# Tracing an antibody interface on an HPt domain protein

The binder covered a mostly helical surface of an HPt domain-containing protein from Bacteroidota, where leucines, an isoleucine and a tryptophan lay among charged and small polar side chains. It was an antibody Fv, made of the variable domains of a heavy chain (HC) and a light chain (LC). Every structure and change in binding described here came from computation, not from laboratory measurement.

Target sequence: MATAEGDALVLDRDWLEGLVSDDSSILVELTQLFEEQSVALAGMLEQGAGCGDVMALRAAAHKLKGSAASMGLRSLSGQLEGLEKLLDAGGMSQEVVAQRCEGVRRELDAAIGELRDYVELRTKNE

Starting design: VH: QVQLQESGGDLVKPGGSLRLSCAASGFISKYDIFNWVRQAPGKGLEWLSSISGALNYSNYADSVKGRFTISRDNAKNSLYLQMNSLRAEDTAVYYCARGGLLDPKPGAFEYWGQGTLVTVSS VL: QSALTQPPSASGSPGQSVTISCTGTSSDVGRLNFVSWYQQHPGKAPKLMIYEVSYRPSGVPDRFSGSKSGNTASLTVSGLQAEDEADYFCSSLAGLLKVVFGGGTKLTVL

Co-folded model of the target and the binder:
Amino acid sequence: MATAEGDALVLDRDWLEGLVSDDSSILVELTQLFEEQSVALAGMLEQGAGCGDVMALRAAAHKLKGSAASMGLRSLSGQLEGLEKLLDAGGMSQEVVAQRCEGVRRELDAAIGELRDYVELRTKNE
Amino acid sequence: QVQLQESGGDLVKPGGSLRLSCAASGFISKYDIFNWVRQAPGKGLEWLSSISGALNYSNYADSVKGRFTISRDNAKNSLYLQMNSLRAEDTAVYYCARGGLLDPKPGAFEYWGQGTLVTVSS
Amino acid sequence: QSALTQPPSASGSPGQSVTISCTGTSSDVGRLNFVSWYQQHPGKAPKLMIYEVSYRPSGVPDRFSGSKSGNTASLTVSGLQAEDEADYFCSSLAGLLKVVFGGGTKLTVL
């Protein structure tokens, strides 16, 4: 079944706007919390890919997927769902897994950039 | 893996106060979001309050805002609900539940305690 | 707070399918994909059956499925069994650290 992966929004701003509604001050803290968690999890993905630890990879991918979905980061969440499915199927080379983790890192960087732009827009309009 | 245990339910007179506790065990992180949900006898579920330690933020249902206060003690892995100005309609089983934002299952309460009964009656 | 509307009851015979609706607004169910469904047997805590509209937690049978169209989410129970007789509640995120529940549906297996 085709998933939201094909829809490719980096950040669903309508979702995030609805979530924080009248209290934009919490948006700064929420974004910082996501950045802290996501950078740590991305490091775990890269380390797991480098040493072939499939269980650590799956755990980090699953947690980062959930956090990205909560923030409205649709493209990142979709790529992580795809990575989880790849790991569940097995049989992929370490090089293919590493390439997918590099893609996740690039998408995470894009997601953080979009979040920072959104935070700047919201705090400037106050 | 995560287990939640409520305590402190009791019989209280209208206008009284009561403090509920929820002990959490298993793997607990600063990213966990904890909730109080109640269910009056024969009725549905009503979300009451949520707290995030990492965001230093809490929120409340309109029905309890100003009367109930959620708090958390990270050192004791405990969640509290201070209930003041109790009314007959506050009679319910009170559950603590884990879930919320940034969880692997966003917006879902996957772990629930067994509930503690609060009865508000003369 | 009860912005989500469910029918108060539903019924079906063993082996059939039953669908329970959960209707919200364009600002919760309609635009958000964070609808959950809970099963509750008498005297027990609720059990999560569906999250994010259509995903099942581990251990939930695939005869439980969820979907959404417009402002209405649906839980479908196929291959109905006696143990499916219970109360079913939907929920949706309604803001940061804020959740709303539906009023609940009593499912009877005939």

Binder residues carry the prefix HC or LC, and unprefixed residues belong to the target. Numbering runs sequentially along each chain rather than following an antibody scheme.

At the start, the HC loops CDR-H1 and CDR-H2 lay along the helix bearing Ile26, Leu30 and Leu33. CDR-H3 reached from Leu19 to the stretch between His62 and Met71, while the LC gathered around Trp15 and Leu19. Each trial changed the parent sequence, meaning the best design up to that point, and was compared with it.

## 1. HC Ala54 to Ile and HC Pro104 to Phe

With HC Ala54 to Ile and HC Pro104 to Phe, the binder was predicted to hold the target about as tightly as before. In CDR-H2, the larger isoleucine rested on Leu33 just as alanine had. In CDR-H3, phenylalanine traded the proline's contact with His62 for one with Lys63, and LC Tyr55 gained a hydrogen bond to Lys65. The added bulk brought no evident benefit, and neither change was kept.

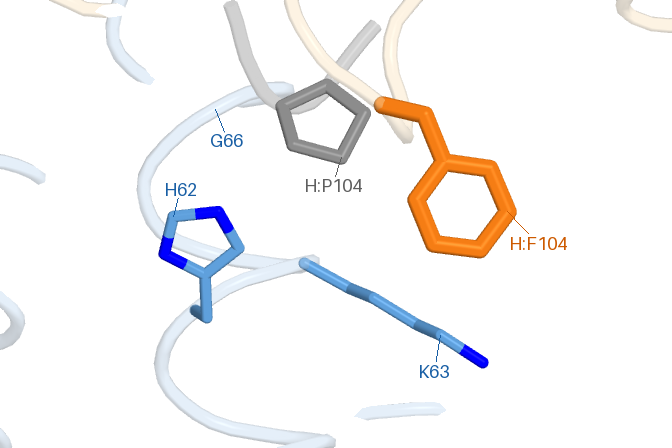
HC Pro104 to Phe beside His62, Lys63 and Gly66, with the old side chain in gray, the new one in orange and target residues in blue. In every panel, a dashed line is a polar contact in that particular model; a bond that most other predictions lack is treated as absent in the text.

## 2. HC Tyr31 to Phe and HC Leu55 to Phe

The variant with HC Tyr31 to Phe and HC Leu55 to Phe ranked about level with the parent sequence for predicted binding. HC Phe31, in CDR-H1, still lay against Leu33 and Gln37, suggesting that the tyrosine hydroxyl was dispensable. HC Phe55 kept Glu29 and Leu30 but exchanged Leu33 for Ile26, one greasy partner for another. The parent sequence stood.

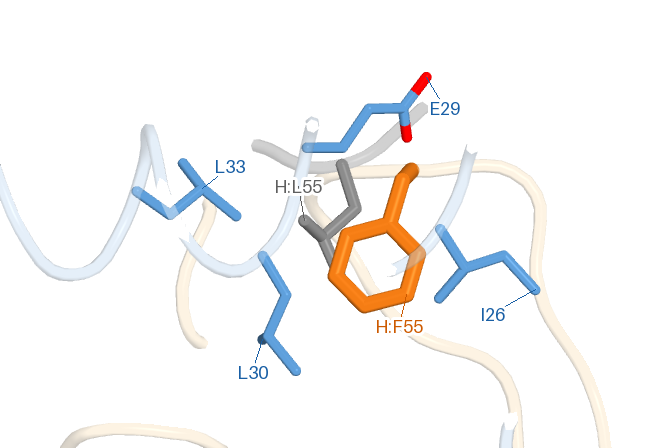
HC Leu55 to Phe, shown with Ile26, Glu29, Leu30 and Leu33.

## 3. HC Tyr57 to Ser and HC Leu102 to Ser

With HC Tyr57 to Ser and HC Leu102 to Ser, the binder fell far below the parent sequence in predicted binding. HC Tyr57 had covered Ile26, and HC Leu102 had nestled among Leu33, Ser67 and Met71. The variant could not be placed reliably on the target, so its contacts were unknown. Small, polar serines probably left those hydrophobic surfaces uncovered, although either change could have dominated. Both were discarded.

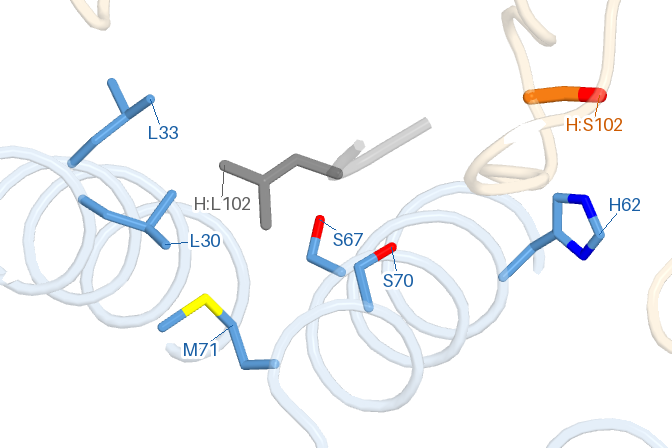
HC Leu102 to Ser, with the variant overlaid on the earlier pose near Leu30, Leu33, Ser67 and Met71.

## 4. HC Leu101 to Val and LC Arg31 to Lys

Predicted binding improved with HC Leu101 to Val and LC Arg31 to Lys. The shorter valine in CDR-H3 kept Leu19 and touched Ser70 in place of Leu30, which LC Leu96 picked up. In CDR-L1, lysine gave up the arginine's hydrogen bond to the Asp14 backbone and found no lasting partner. The leucines may have fitted together more comfortably, but the contacts did not clearly explain the gain. Both changes entered the parent sequence.

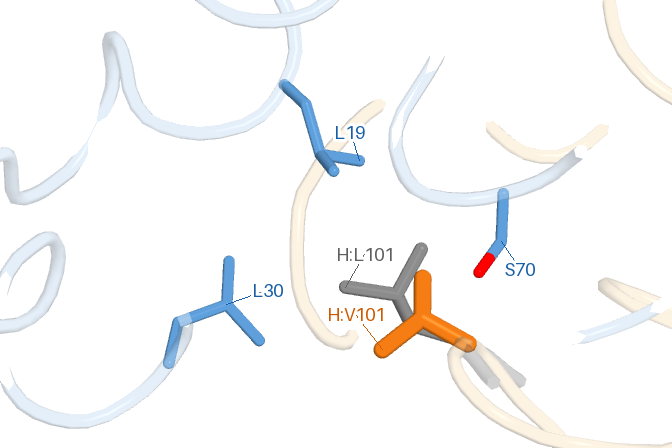
HC Leu101 to Val, shown with Leu19, Leu30 and Ser70.

## 5. HC Pro106 to Phe and LC Gly30 to Arg

Together, HC Pro106 to Phe and LC Gly30 to Arg favored binding in the prediction. The proline had touched Gly66 and Ser70, whereas phenylalanine spanned Ser70 and hydrophobic Leu19. Where glycine had made no stable contact, LC Arg30 lay against Trp15 and formed a salt bridge with Asp12, though it also approached the like-charged Arg74.

Nearby, LC Tyr51 gained a hydrogen bond to His62 and LC Tyr55 settled against that residue, while HC Val101 left Ser70 and LC Leu96 left Leu30. Either new side chain could have helped by covering more surface, and both were carried forward.

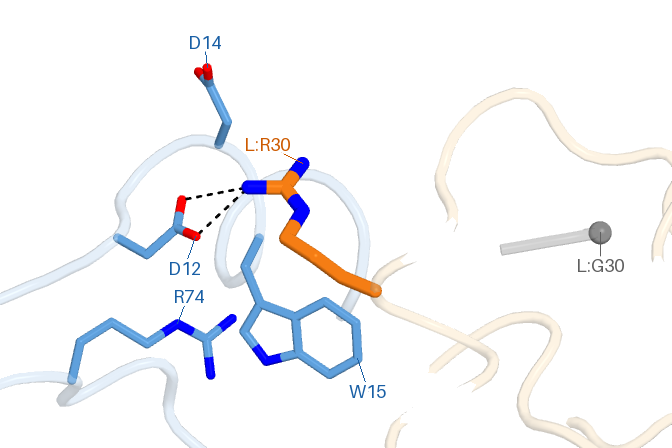
LC Gly30 to Arg near Asp12, Asp14, Trp15 and Arg74, with the old binder overlaid on the new pose.

## 6. HC Asn56 to Asp

For HC Asn56 to Asp, predicted affinity was similar to that of the parent sequence. This CDR-H2 asparagine had no regular partner, and aspartate only grazed Glu29. The two negative charges were presumably too loosely associated to matter. The change was not kept.

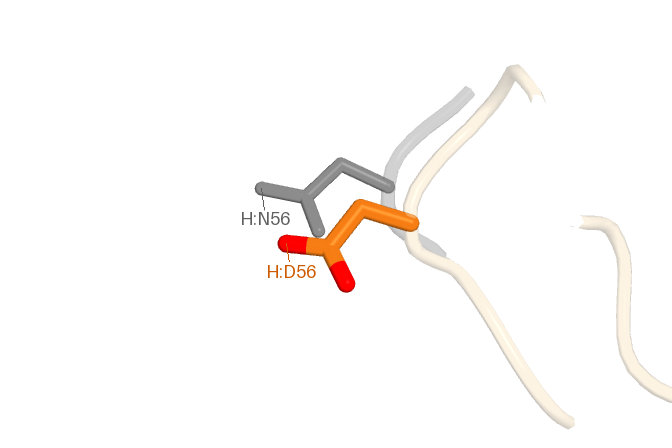
HC Asn56 to Asp, with no target residue near enough to be drawn.

## 7. LC Asp28 to Tyr and LC Tyr51 to Ala

With LC Asp28 to Tyr and LC Tyr51 to Ala, the binder was predicted to bind much less tightly. The CDR-L1 aspartate had brushed Trp15, and tyrosine made no lasting contact there. Alanine at framework position LC 51 could not supply the hydrogen bond to His62. The salt bridge from LC Glu52 to Lys65 also disappeared, as did the packing of HC Leu102 on Leu30 and LC Leu93 on Trp15. The damage thus seemed widespread and could not be assigned to one change. Both were dropped.

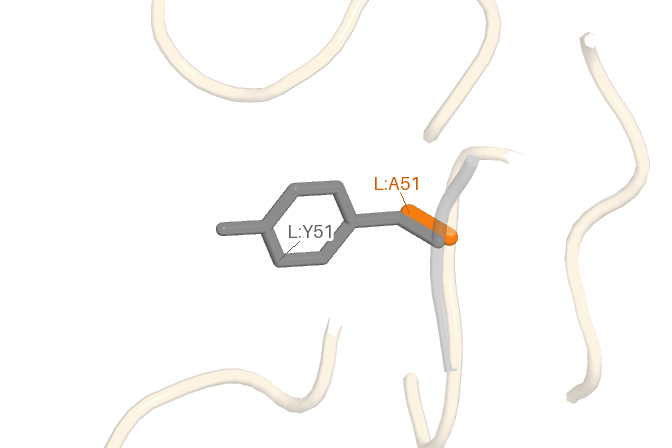
LC Tyr51 to Ala, with the old binder overlaid on the new pose and no target residue within drawing range.

## 8. LC Gly95 to Tyr

The LC Gly95 to Tyr variant ranked about equally with the parent sequence for modelled binding. This CDR-L3 glycine had skimmed Leu19, while tyrosine lay on Gly18. LC Arg30 moved away from Asp12 and Arg74 to touch Gly18 and hydrogen-bond to the Trp15 backbone, and LC Leu96 lost its backbone hydrogen bond with Leu19. Gains and losses apparently cancelled, and glycine stayed.

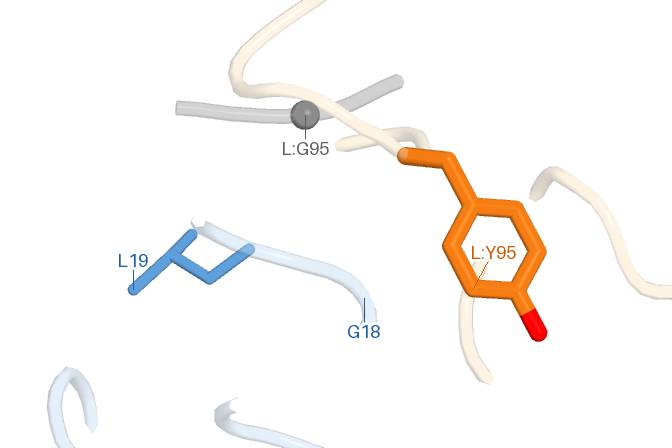
LC Gly95 to Tyr beside Gly18 and Leu19.

## 9. HC Tyr31 to Ile and HC Pro104 to Gln

With HC Tyr31 to Ile and HC Pro104 to Gln, the design was expected to rank far below the parent sequence as a binder. Isoleucine kept Leu33 but missed Gln37, and both HC Ala54 and HC Leu55 came off Leu33. Glutamine retained His62 and Gly66 and added a hydrogen bond to His62, but lost Lys63. That bond evidently could not rescue the pair, perhaps because packing had thinned at both sites. Neither change was retained.

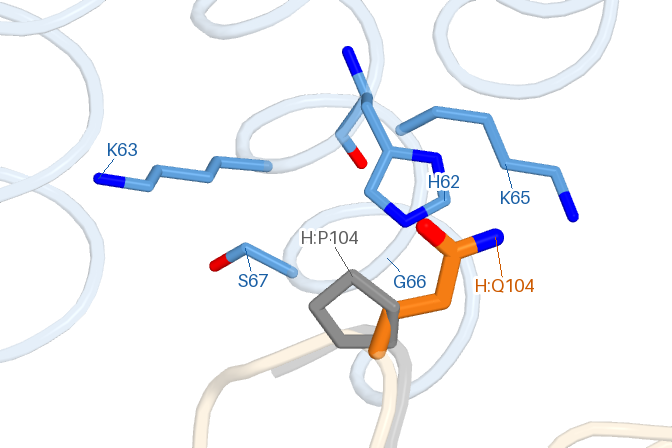
HC Pro104 to Gln, shown with His62, Lys63, Lys65, Gly66 and Ser67.

## 10. HC Pro104 to Leu and HC Phe106 to Tyr

Computed binding worsened with HC Pro104 to Leu and HC Phe106 to Tyr. Leucine kept His62 and Lys63 but not Gly66, and tyrosine kept Ser70 but not Leu19. LC Tyr55 gained a hydrogen bond to Lys65 and LC Leu96 regained Leu30, without making up the difference. A hydroxyl might suit the neighborhood of Leu19 poorly, but this pairing could not establish that. The parent sequence was unchanged.

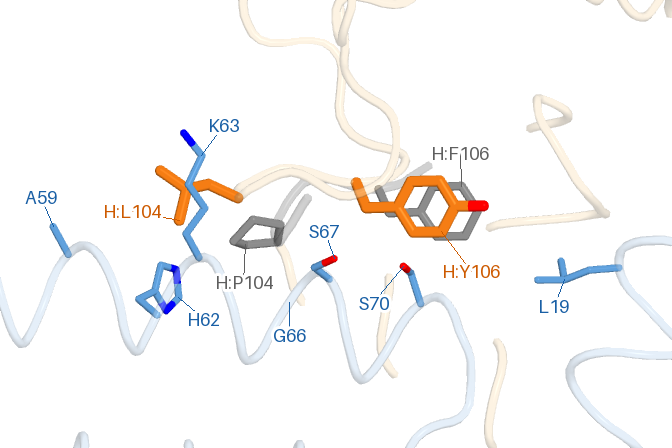
HC Pro104 to Leu and HC Phe106 to Tyr, with target residues including Leu19, His62, Lys63, Gly66 and Ser70.

## 11. HC Pro104 to Leu

On its own, HC Pro104 to Leu disfavored binding in the model. Leucine held His62 but lost Lys63 and Gly66, although the HC Leu102 backbone gained a hydrogen bond to Ser67. This change could therefore account for the decline in trial 10 without any help from HC Tyr106. Proline's compact ring probably fitted well against the helix at Gly66, and it was kept. Phenylalanine had been tolerated in trial 1, but with a companion change and before proline had that contact.

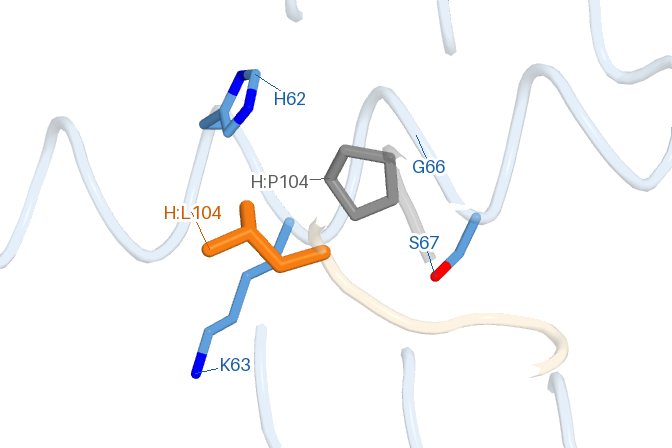
HC Pro104 to Leu beside His62, Lys63, Gly66 and Ser67.

## 12. HC Tyr31 to Asp and HC Asp103 to Phe

For HC Tyr31 to Asp with HC Asp103 to Phe, predicted affinity was far lower. HC Asp31 lost Leu33 and Gln37, and neighboring HC Lys30 lost its salt bridge to Glu36. In CDR-H3, HC Asp103 had only skirted the target, but phenylalanine pressed against Leu30, Leu33, Ser67, Ser70 and Met71. Meanwhile HC Leu102 lost Leu30 and its backbone hydrogen bond to Gln37. The ring may have displaced a well-seated leucine, and a negative charge may have been unwelcome near Leu33 and Glu36. Both changes were rejected.

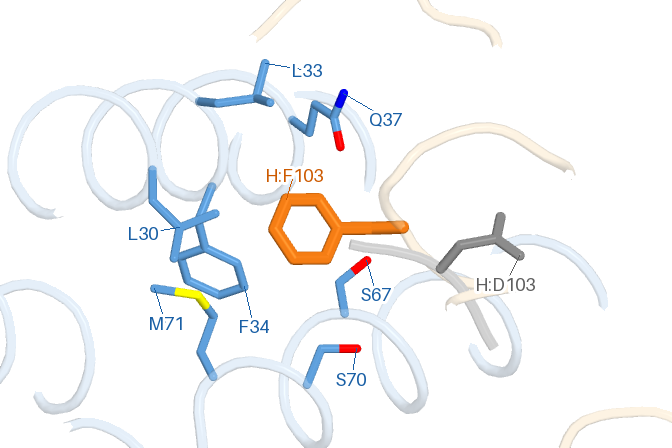
HC Asp103 to Phe, with target residues including Leu30, Leu33, Phe34 and Met71.

## 13. HC Tyr31 to Leu

With HC Tyr31 to Leu, the binder was predicted to bind about as tightly. Leucine kept Leu33 and let go of Gln37, suggesting that hydrophobic cover of Leu33 mattered more than the aromatic ring. Isoleucine had made the same contact in trial 9, so that decline may have come from its different branching or from HC Gln104. Tyrosine remained.

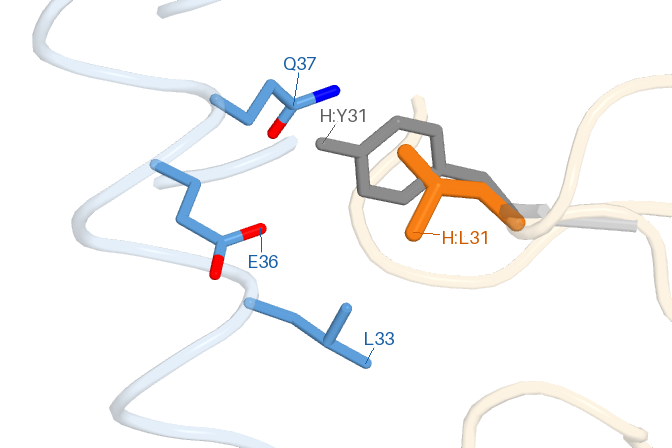
HC Tyr31 to Leu, shown with Leu33, Glu36 and Gln37.

## 14. HC Lys30 to His and LC Glu52 to Gln

Against the parent sequence, the variant with HC Lys30 to His and LC Glu52 to Gln ranked lower for predicted binding. Histidine lost the salt bridge to Glu36 and only brushed Leu33. In CDR-L2, glutamine lost the bridge to Lys65 and just reached Ala69. LC Arg30 also left Asp12, while LC Tyr55 gained a hydrogen bond to Lys65. Removing complementary charges was the likely cost, though their shares were unresolved. Neither change was adopted.

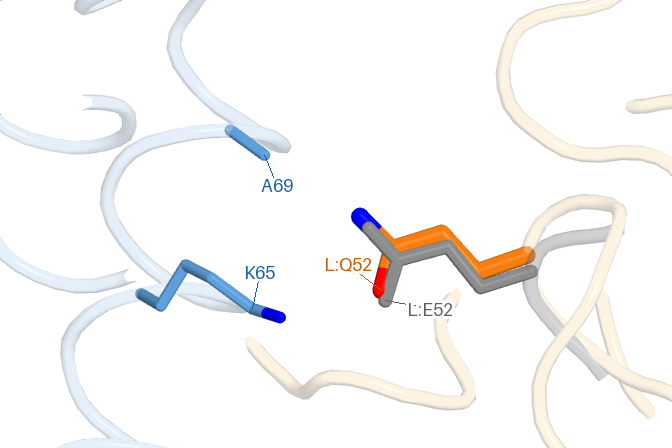
LC Glu52 to Gln, shown with Lys65 and Ala69.

## 15. LC Lys31 to Met

With LC Lys31 to Met, the design was predicted to rank alongside the parent sequence. Since trial 5 the lysine had rested on Trp15, and methionine did likewise, while HC Leu55 slipped off Leu33. The positive charge seemed unnecessary, but with nothing gained, lysine stayed.

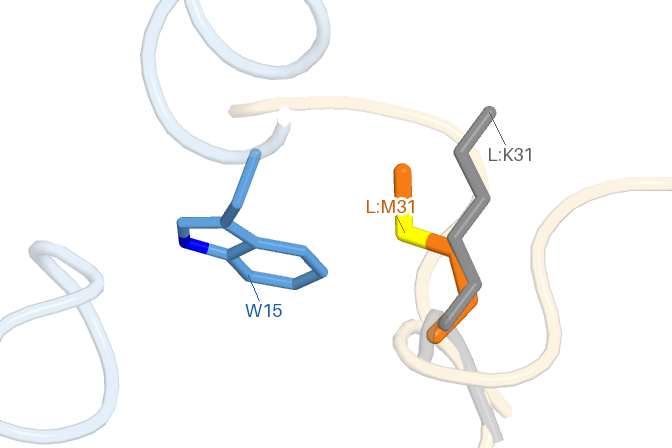
LC Lys31 to Met beside Trp15.

## 16. LC Lys31 to Asp

Predicted binding held steady with LC Lys31 to Asp. The short, acidic side chain scarcely reached Trp15, and LC Arg30 moved away from Asp12, Trp15 and Arg74. As in trial 8, losing the Asp12 salt bridge carried no net cost, possibly because repulsion from Arg74 eased too. The change was not carried forward.

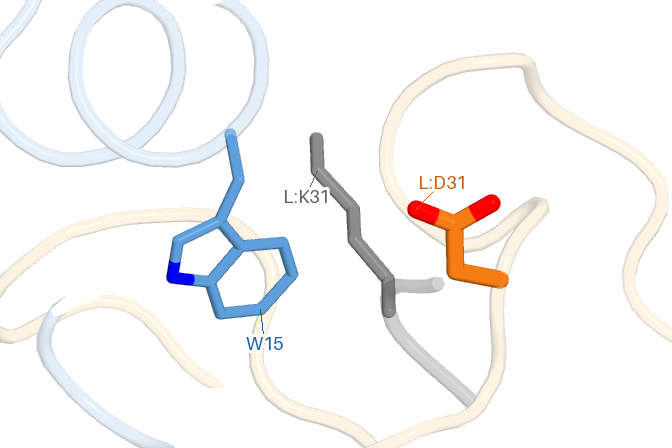
LC Lys31 to Asp near Trp15, with the old binder overlaid on the new pose.

## 17. HC Gly100 to Pro

HC Gly100 to Pro, in CDR-H3, favored binding in the prediction. Neither residue made a lasting contact with the target, so contacts did not explain the gain. Glycine is flexible and proline restricts the backbone, so the change may have held the loop in a suitable shape. It was kept.

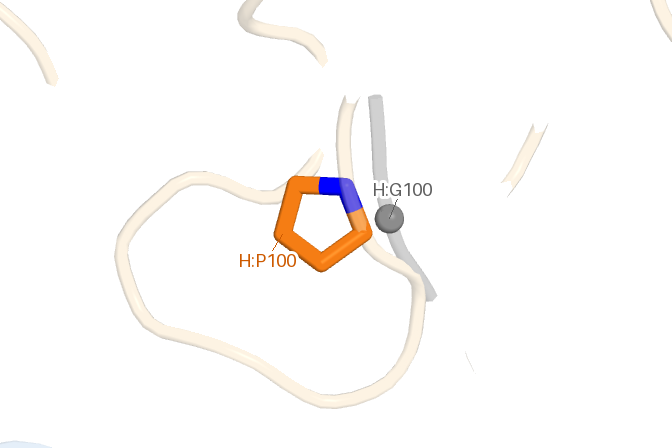
HC Gly100 to Pro, with no target residue close enough to appear.

## The resulting design

The best design came from trial 17 and combined HC Gly100 to Pro, HC Leu101 to Val, HC Pro106 to Phe, LC Gly30 to Arg and LC Arg31 to Lys. Its predicted binding was far better than the starting design's, and its interface was modelled with confidence.

Final design: VH: QVQLQESGGDLVKPGGSLRLSCAASGFISKYDIFNWVRQAPGKGLEWLSSISGALNYSNYADSVKGRFTISRDNAKNSLYLQMNSLRAEDTAVYYCARGPVLDPKFGAFEYWGQGTLVTVSS VL: QSALTQPPSASGSPGQSVTISCTGTSSDVRKLNFVSWYQQHPGKAPKLMIYEVSYRPSGVPDRFSGSKSGNTASLTVSGLQAEDEADYFCSSLAGLLKVVFGGGTKLTVL

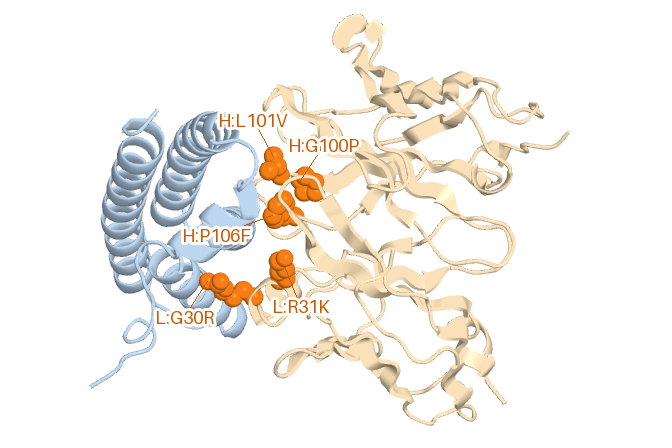
The whole final complex, with the target in pale blue, the binder in pale orange and side chains that differ from the start as orange spheres.

## What this target wants from a binder

The predictions favored hydrophobic cover across the helical face. HC Leu102 sat against Leu30, Leu33, Phe34 and Met71, flanked by HC Leu55 and by HC Tyr57 on Ile26. HC 31 accepted tyrosine, phenylalanine or leucine over Leu33. HC Phe106 and LC Leu96 covered Leu19, while LC Arg30, LC Phe34 and LC Leu93 surrounded Trp15. Within CDR-H3, proline was favored over glycine at HC 100 and over leucine at HC 104.

Around this core, the best model used complementary polar groups: HC Lys30 with Glu36, HC Asp103 with Lys63, LC Glu52 with Lys65, LC Tyr51 with His62, and LC Tyr55 with Lys65 and Glu84. The bridge from LC Arg30 to Asp12 appeared more expendable, and HC 56 and LC 31 tolerated changes of charge.

The predictions argued against shrinking the hydrophobic anchors to serine, stripping away the polar partners, placing an acid at HC 31 or crowding HC Leu102 with an aromatic neighbor, although each of these warnings came from paired changes. They favored preserving the close fit of CDR-H3 over simply adding bulk.